The target was a monosaccharide-transporting ATPase from Nocardioides.

Target sequence: MTARDPPVAHRMTGLFARLIGRGRPDAETVAAQVAAAIARVPGVVDEQVGYNHLQYSAGALSGVVDLDAAVTFDDVLRAAHAALVEQLGDDADRVVVYLSGRTADGHAVEPDAFGLPQRPTGTDLRRRYA

Starting minibinder sequence: NEETEEEREKRYEAFNKIVQLIMANKKGKLTSEELEKILKIFKKVKNPEKLAEELIEFFGQSPKDEKQRKLAKKIVKIVEEELQ

In silico complex, binder last:
């Protein structure tokens, strides 16, 4: 029997993440991880993302994202949500999201273009993207 | 004497719209430390014009510059629309 045999890998993966986990990451870490996730979305030209844990019960995510096309913003919202879940676990549902996109021709893109509230919570994002 | 939940939500709405406006106009990225400091200014300074001036000065810019006066007017408009 080898040390590489993880007979409880499915269960241990979740528990292991909690045991080696970071607790609640600081606000700069959350912002950096969300920014990195957005930056990896094809069609994102640039992004500025901030997060503070001082607003609402689980914080506010703010940002402006430069896009090659309006439809890219749907992928941005999906990526931002995934990053929030990775950083905050269940608390991600209570984050309030103030993200906006803009295309090179100056058109603004807001979450309501995709059937979301204009200021979606993480719960709203989970319902659309999970 | 205490802020209601509705008043707090309106204040948060105004603040986050102002943050997005600053992000759209600022060279470079806002750090989380800067974000927390401008939230403290926003909580302390109630007059919309004075608030706009202090936010612009926080980033080392003059509120008397024409470009910054346009930004200040947008900040004041957000405060008036959201906090009334």
């Amino acid at each position: 029997m080898t040390a590489r045999d993880p007979p409880v890998a499915h269960r241990m993966t979740g528990l292991f993440a909690r045991l080696i986990g970071r607790g609640r990451p600081d606000a700069e870490t959350v912002a950096a991880q969300v920014a990195a996730a957005i930056a990896r979305v094809p069609g994102v030209v640039d992004e500025q993302v901030g997060y503070n844990h001082l607003q609402y019960s689980a914080g506010a995510l703010s940002g402006v994202v430069d896009l090659d096309a309006a439809v890219t913003f749907d992928d941005v919202l999906r990526a931002a949500h995934a990053a929030l879940v990775e950083q905050l676990g269940d608390d991600a549902d209570r984050v309030v999201v103030y993200l906006s996109g803009r295309t090179a021709d100056g058109h603004a893109v807001e979450p309501d273009a995709f059937g979301l509230p204009q200021r979606p919570t993480g719960t709203d994002l989970r319902r659309r993207y999970a | 004497n205490e802020e209601t939940e509705e008043e707090r939500e309106k204040r948060y709405e105004a603040f986050n719209k102002i943050v997005q406006l600053i992000m759209a106009n600022k060279k470079g990225k806002l750090t989380s430390e800067e974000l927390e400091k401008i939230l403290k200014i926003f909580k302390k300074v109630k007059n919309p014009e004075k608030l706009a001036e202090e936010l612009i000065e926080f980033f080392g810019q003059s509120p008397k510059d024409e470009k910054q006066r346009k930004l200040a007017k947008k900040i004041v408009k957000i405060v008036e629309e959201e906090l009334q």

All structures and effects described here were predicted by a model, and none was tested in an experiment.

The first round tried E9R in the binder's first helix, a mutation expected to reduce affinity sharply. E9 had made no lasting contact with the target, yet the arginine variant could not be placed reliably, so the contacts offered no explanation. The starting design remained the template, the best design so far.

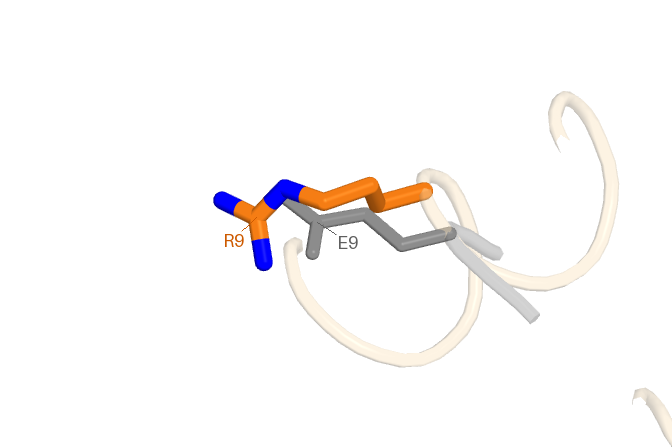
Close-up of E9R, with the old side chain gray and the new one orange; target residues, blue elsewhere, are too distant to appear. Throughout, dashed lines are the polar contacts of just the one model drawn; the discussion ignores those that don't recur across predictions.

V19E, further along that helix, was also expected to hurt badly. V19 had only grazed the target's S62, and with glutamate no dependable binding arrangement emerged. A charge may have been hard to accommodate where a small hydrophobic side chain had sat.

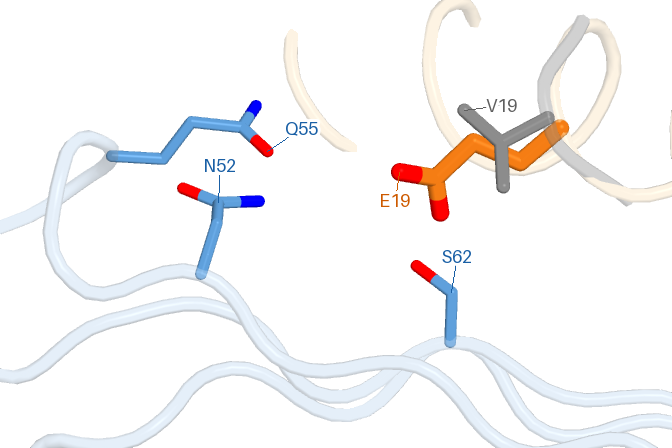
V19E laid onto the earlier design's pose, with target N52, Q55 and S62.

In the binder loop between the first two helices, T31N was expected to leave affinity about the same. Both polar side chains merely brushed the target's E28, suggesting little to gain or lose. The template kept threonine.

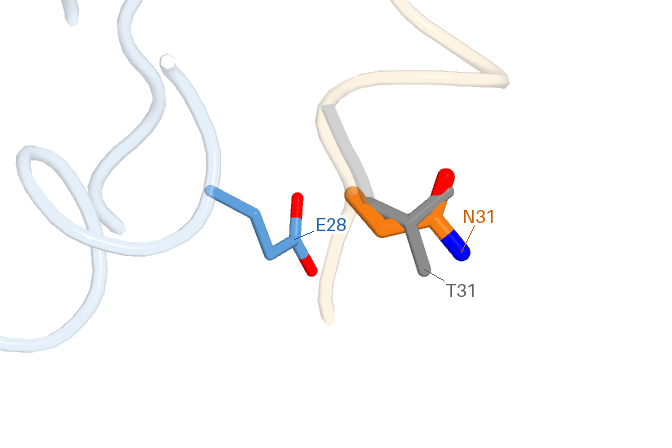
T31N beside target E28.

L35I, in the binder's second helix, was expected to enhance affinity and became the template. Leucine had rested against target G50 and Y51, whereas isoleucine met G50 and N52. Glycine leaves a strand's surface open, and a side chain branching closer to the backbone may have fitted that surface better.

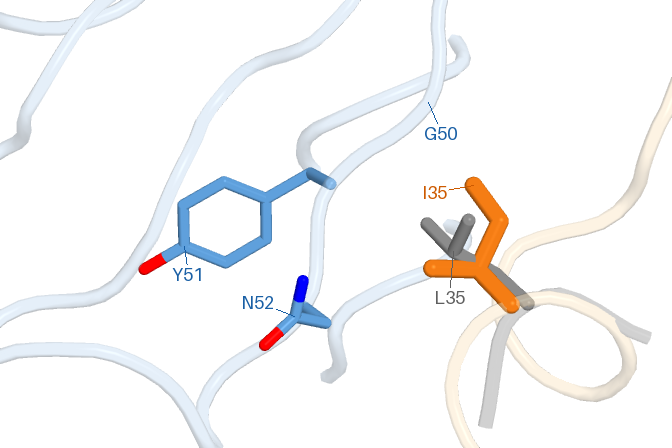
L35I with target G50, Y51 and N52.

At the same position, I35A was expected to reduce affinity greatly, so isoleucine stayed. Alanine lost the packing against target G50 and N52, and the binder's nearby S32 lost its hydrogen bonds to target A27 and E28. Hydrophobic bulk here probably helped seat the start of the second helix.

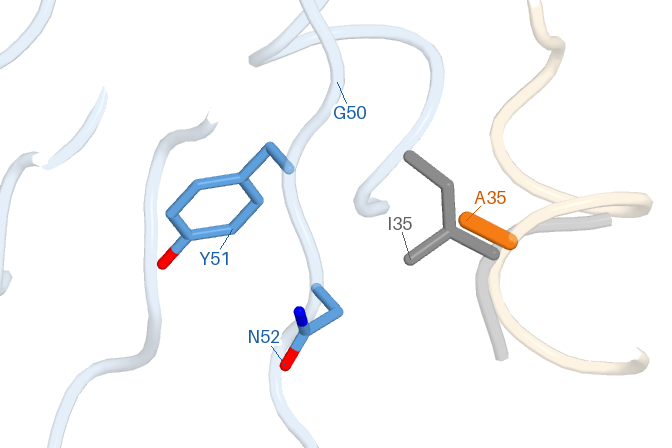
I35A with target G50, Y51 and N52.

The next round made N16E in the first helix, which was expected to hurt severely. N16 had hydrogen-bonded to target S62 and lain against Y98; the variant had no trustworthy bound structure. Glutamate is longer, charged and unable to donate a side-chain hydrogen bond, any of which might have unsettled this site.

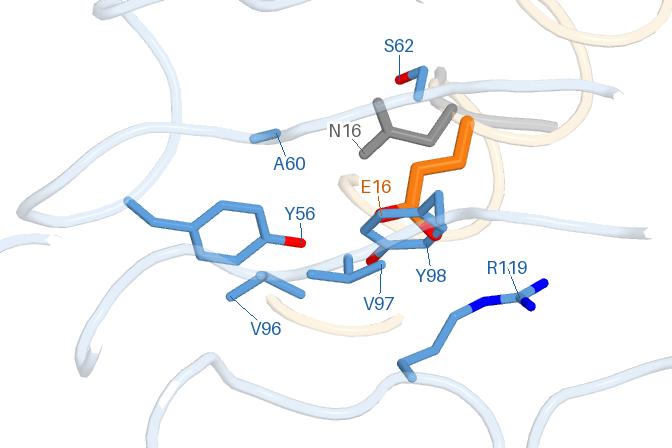
N16E laid onto the earlier design's pose, with target residues including A60, S62 and Y98.

E13D, a helical turn away, was expected to help and was carried forward. Aspartate kept glutamate's hydrogen bond to target Y98 and its salt bridge with R119, and also packed against that arginine. Carrying the same charge on a side chain one carbon shorter seemed to allow a snugger fit.

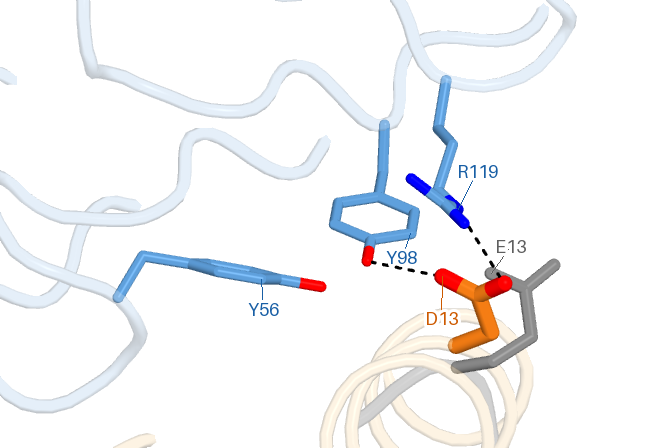
E13D with target Y56, Y98 and R119.

With N16F, affinity was expected to fall, and the template kept asparagine. The ring lay against target A60, S62 and Y98 but gave up hydrogen bonds to Q55 and S62. The binder's Y12 also lost its packing against target Q55 and Y56, as did binder F15 against Q55. Together with N16E, this suggested that the site suited a small, neutral hydrogen-bonding group.

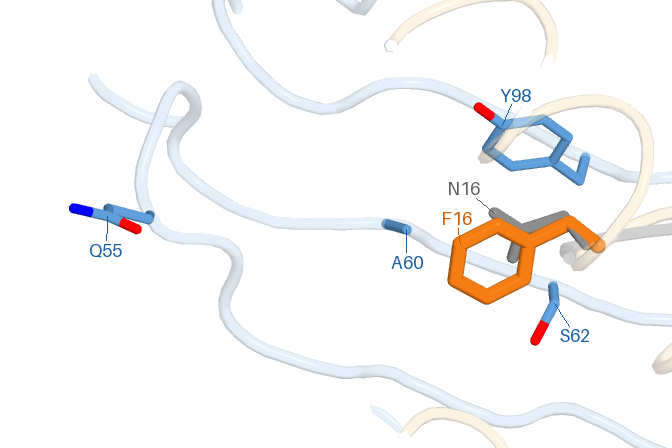
N16F with target Q55, A60, S62 and Y98.

E36F, in the second helix, was expected to hurt and was set aside. Glutamate had leaned on target L54, but phenylalanine found no steady partner. Contacts shifted along the binder's first helix: Y12 and F15 left target Y56 and Q55, respectively, for L54, while binder N16 traded its hydrogen bond to target S62 for one to N52. The rearranged interface was apparently less favorable.

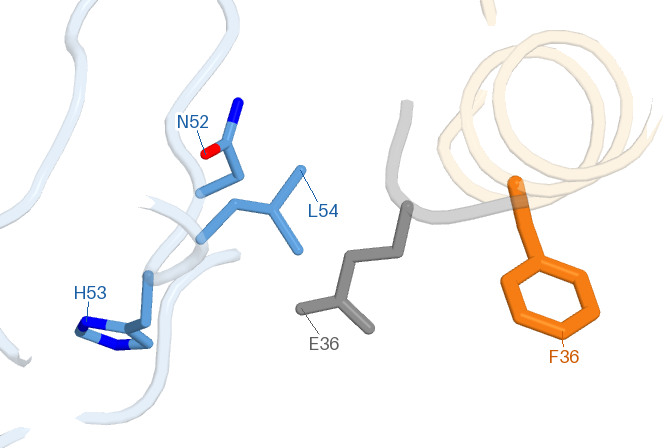
E36F with target N52, H53 and L54.

For Y12Q in the first helix, little change in affinity was expected. Tyrosine had packed against the target's loop residues Q55 and Y56; glutamine stayed against Y56 and hydrogen-bonded to its backbone. That bond may have offset the lost ring. The template retained Y12.

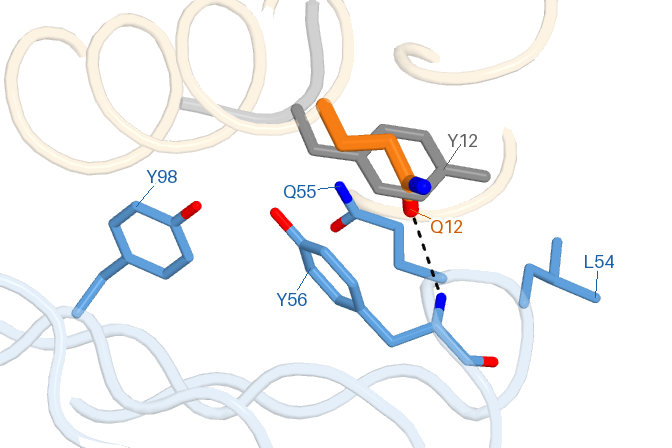
Y12Q with target L54, Q55, Y56 and Y98.

F15Y added a hydroxyl to a ring in the same helix and was expected to reduce affinity. Packing against target Q55 dwindled to a light touch, although the backbone of binder G28 gained a hydrogen bond to target Q48. The extra polarity or size may have been unwelcome, and F15 stayed.

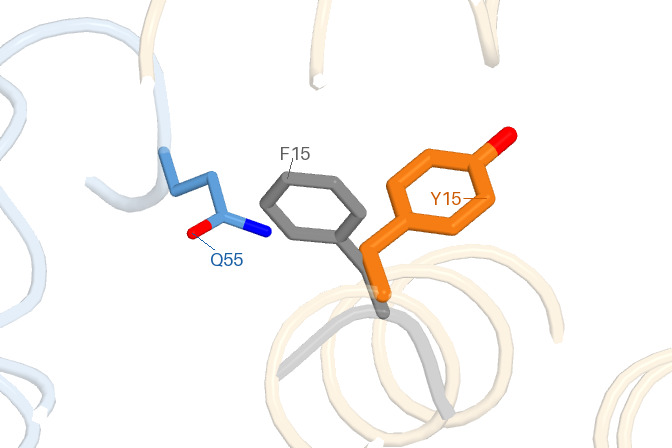
F15Y beside target Q55.

S32N, at the start of the second helix, was expected to enhance affinity and entered the template. Like serine, asparagine hydrogen-bonded to the backbone of target A27 and Y51 and lay against E28, though the hydrogen bonds to E28 and packing against A27 disappeared. Elsewhere, the backbone of binder A24 gained a hydrogen bond to target R102, and binder K29 gained a salt bridge with target D46. Binder F15, N16 and Q20 lost contacts with target Q55, S62 and V64, respectively. The longer side chain may have let the binder settle differently, but no single contact explained the result.

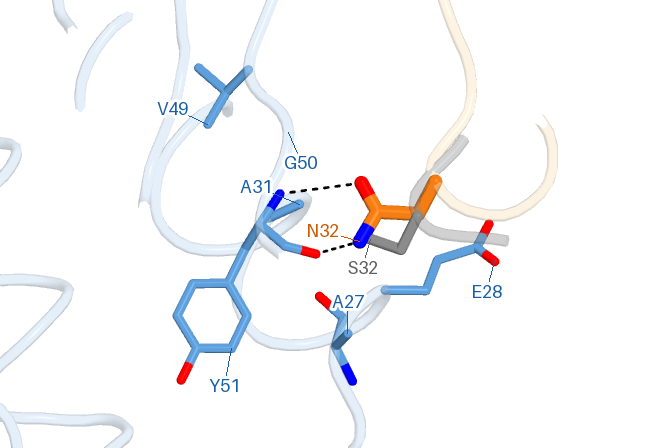
S32N with target residues including A27, E28 and Y51.

A large loss of affinity was expected from M23I in the first helix, and it was not kept. Methionine had spread across target Q48, V49, S62, G63 and V64. Isoleucine no longer reached V49 or S62, and the hydrogen bond from the binder backbone to Q48 vanished. A long, flexible side chain probably spanned these strands better than a short, branched one.

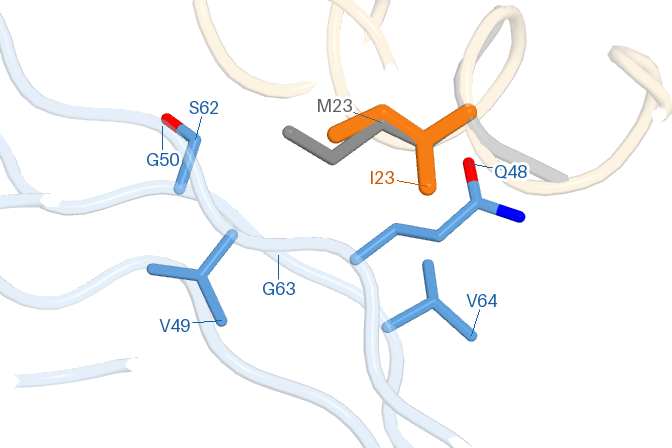
M23I with target Q48, V49, G50, S62, G63 and V64.

K29E reversed a charge in the binder's loop and was expected to hurt greatly. Lysine had formed salt bridges with target D46 and E47, hydrogen-bonded to the E47 backbone and rested on Q48. The variant could not be positioned with confidence, plausibly because repulsion had replaced attraction at this acidic patch.

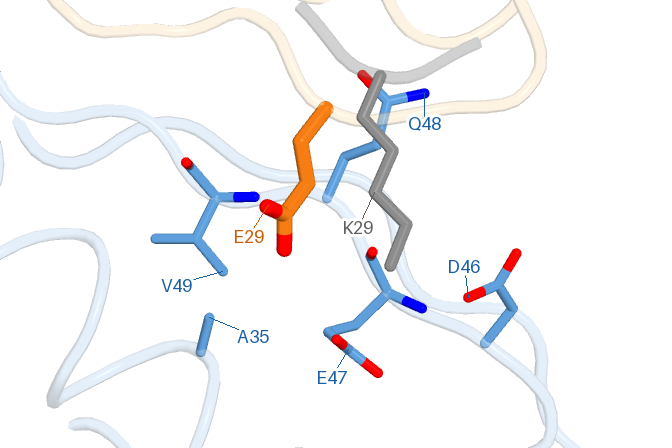
K29E laid onto the earlier design's pose, with target residues including D46, E47 and Q48.

D13I was expected neither to help nor to hurt appreciably, so aspartate remained. Isoleucine lost the contacts with target Y98 and the salt bridge with R119, but still packed against that arginine, while binder Q20 regained contact with target V64. Charge thus seemed dispensable here. What aspartate and isoleucine shared, and glutamate lacked, was a compact side chain nestled against R119.

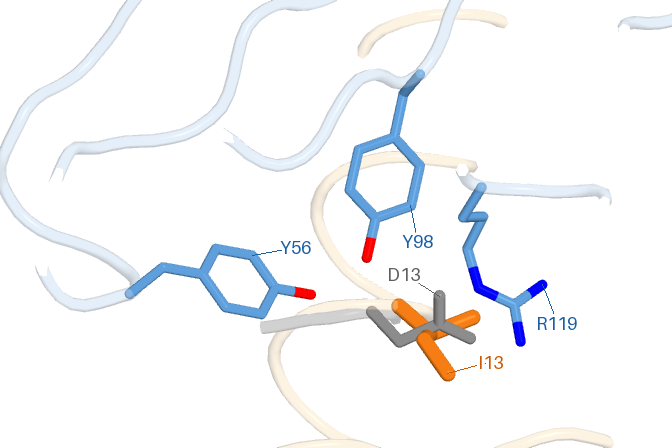
D13I with target Y56, Y98 and R119.

Back in the loop, K29N was expected to reduce affinity steeply, and lysine stayed. Asparagine kept only the packing against target Q48. The losses spread: binder M23 left target V64, and binder L30 and N32 lost hydrogen bonds to target Q48 and Y51, respectively. Since a neutral replacement also fared poorly, lysine's positive charge and reach probably both mattered.

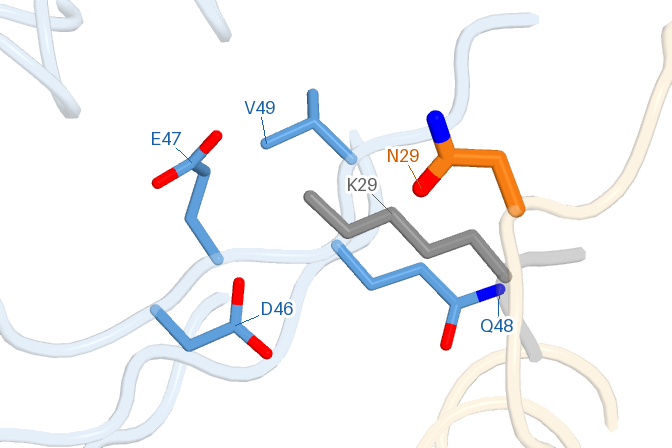
K29N with target D46, E47, Q48 and V49.

F15R, in the first helix, was expected to hurt substantially and was dropped. In this template phenylalanine only skimmed target N52 and Q55, and arginine likewise skimmed N52 and L54. Binder L39 gained contact with target N52, but binder N16 lost its hydrogen bond to target Q55, and binder M23 its packing against target V49 and V64. Taken with F15Y, this suggested that the nonpolar ring supported the interface indirectly.

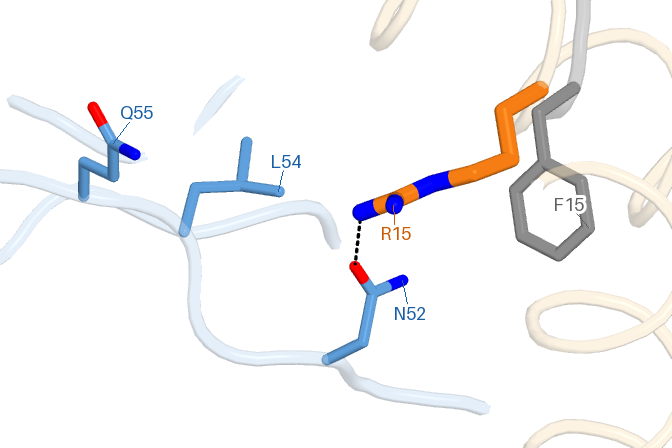
F15R with target N52, L54 and Q55.

The best design overall carried E13D+S32N+L35I, which together were expected to enhance affinity greatly over the start, and its interface was predicted with confidence.

Final sequence: NEETEEEREKRYDAFNKIVQLIMANKKGKLTNEEIEKILKIFKKVKNPEKLAEELIEFFGQSPKDEKQRKLAKKIVKIVEEELQ

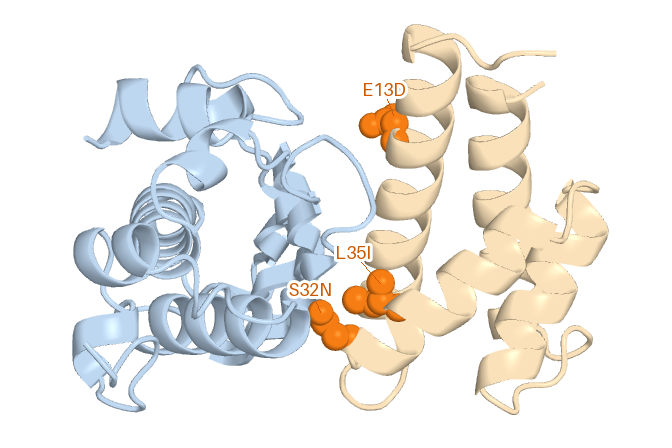
The final complex, with the target pale blue, the binder pale orange and the side chains of E13D+S32N+L35I as orange spheres.

Against this target, the predictions favored a binder with a long, flexible hydrophobic residue at 23 lying across the target's strands, a long positive one at 29 facing target D46 and E47, and a small neutral amide at 16 beside target Q55 and Y98. In the second helix they favored asparagine at 32, bonded to the target's backbone, and isoleucine at 35 over target G50. Position 13 did best with a compact side chain against target R119, whether acidic or hydrophobic. Binder Q20 hydrogen-bonded to target G63, Y98 and S100, and binder L39 met target L54, but neither was varied.

Binder positions 12 and 31 tolerated the amides tried there. The predictions argued against removing the positive charge at 29, putting isoleucine at 23, shrinking 35 to alanine, placing glutamate at 16 or 19, and adding phenylalanine at 16 or 36. They also favored keeping the binder's E9 and F15, although these made little direct contact with the target.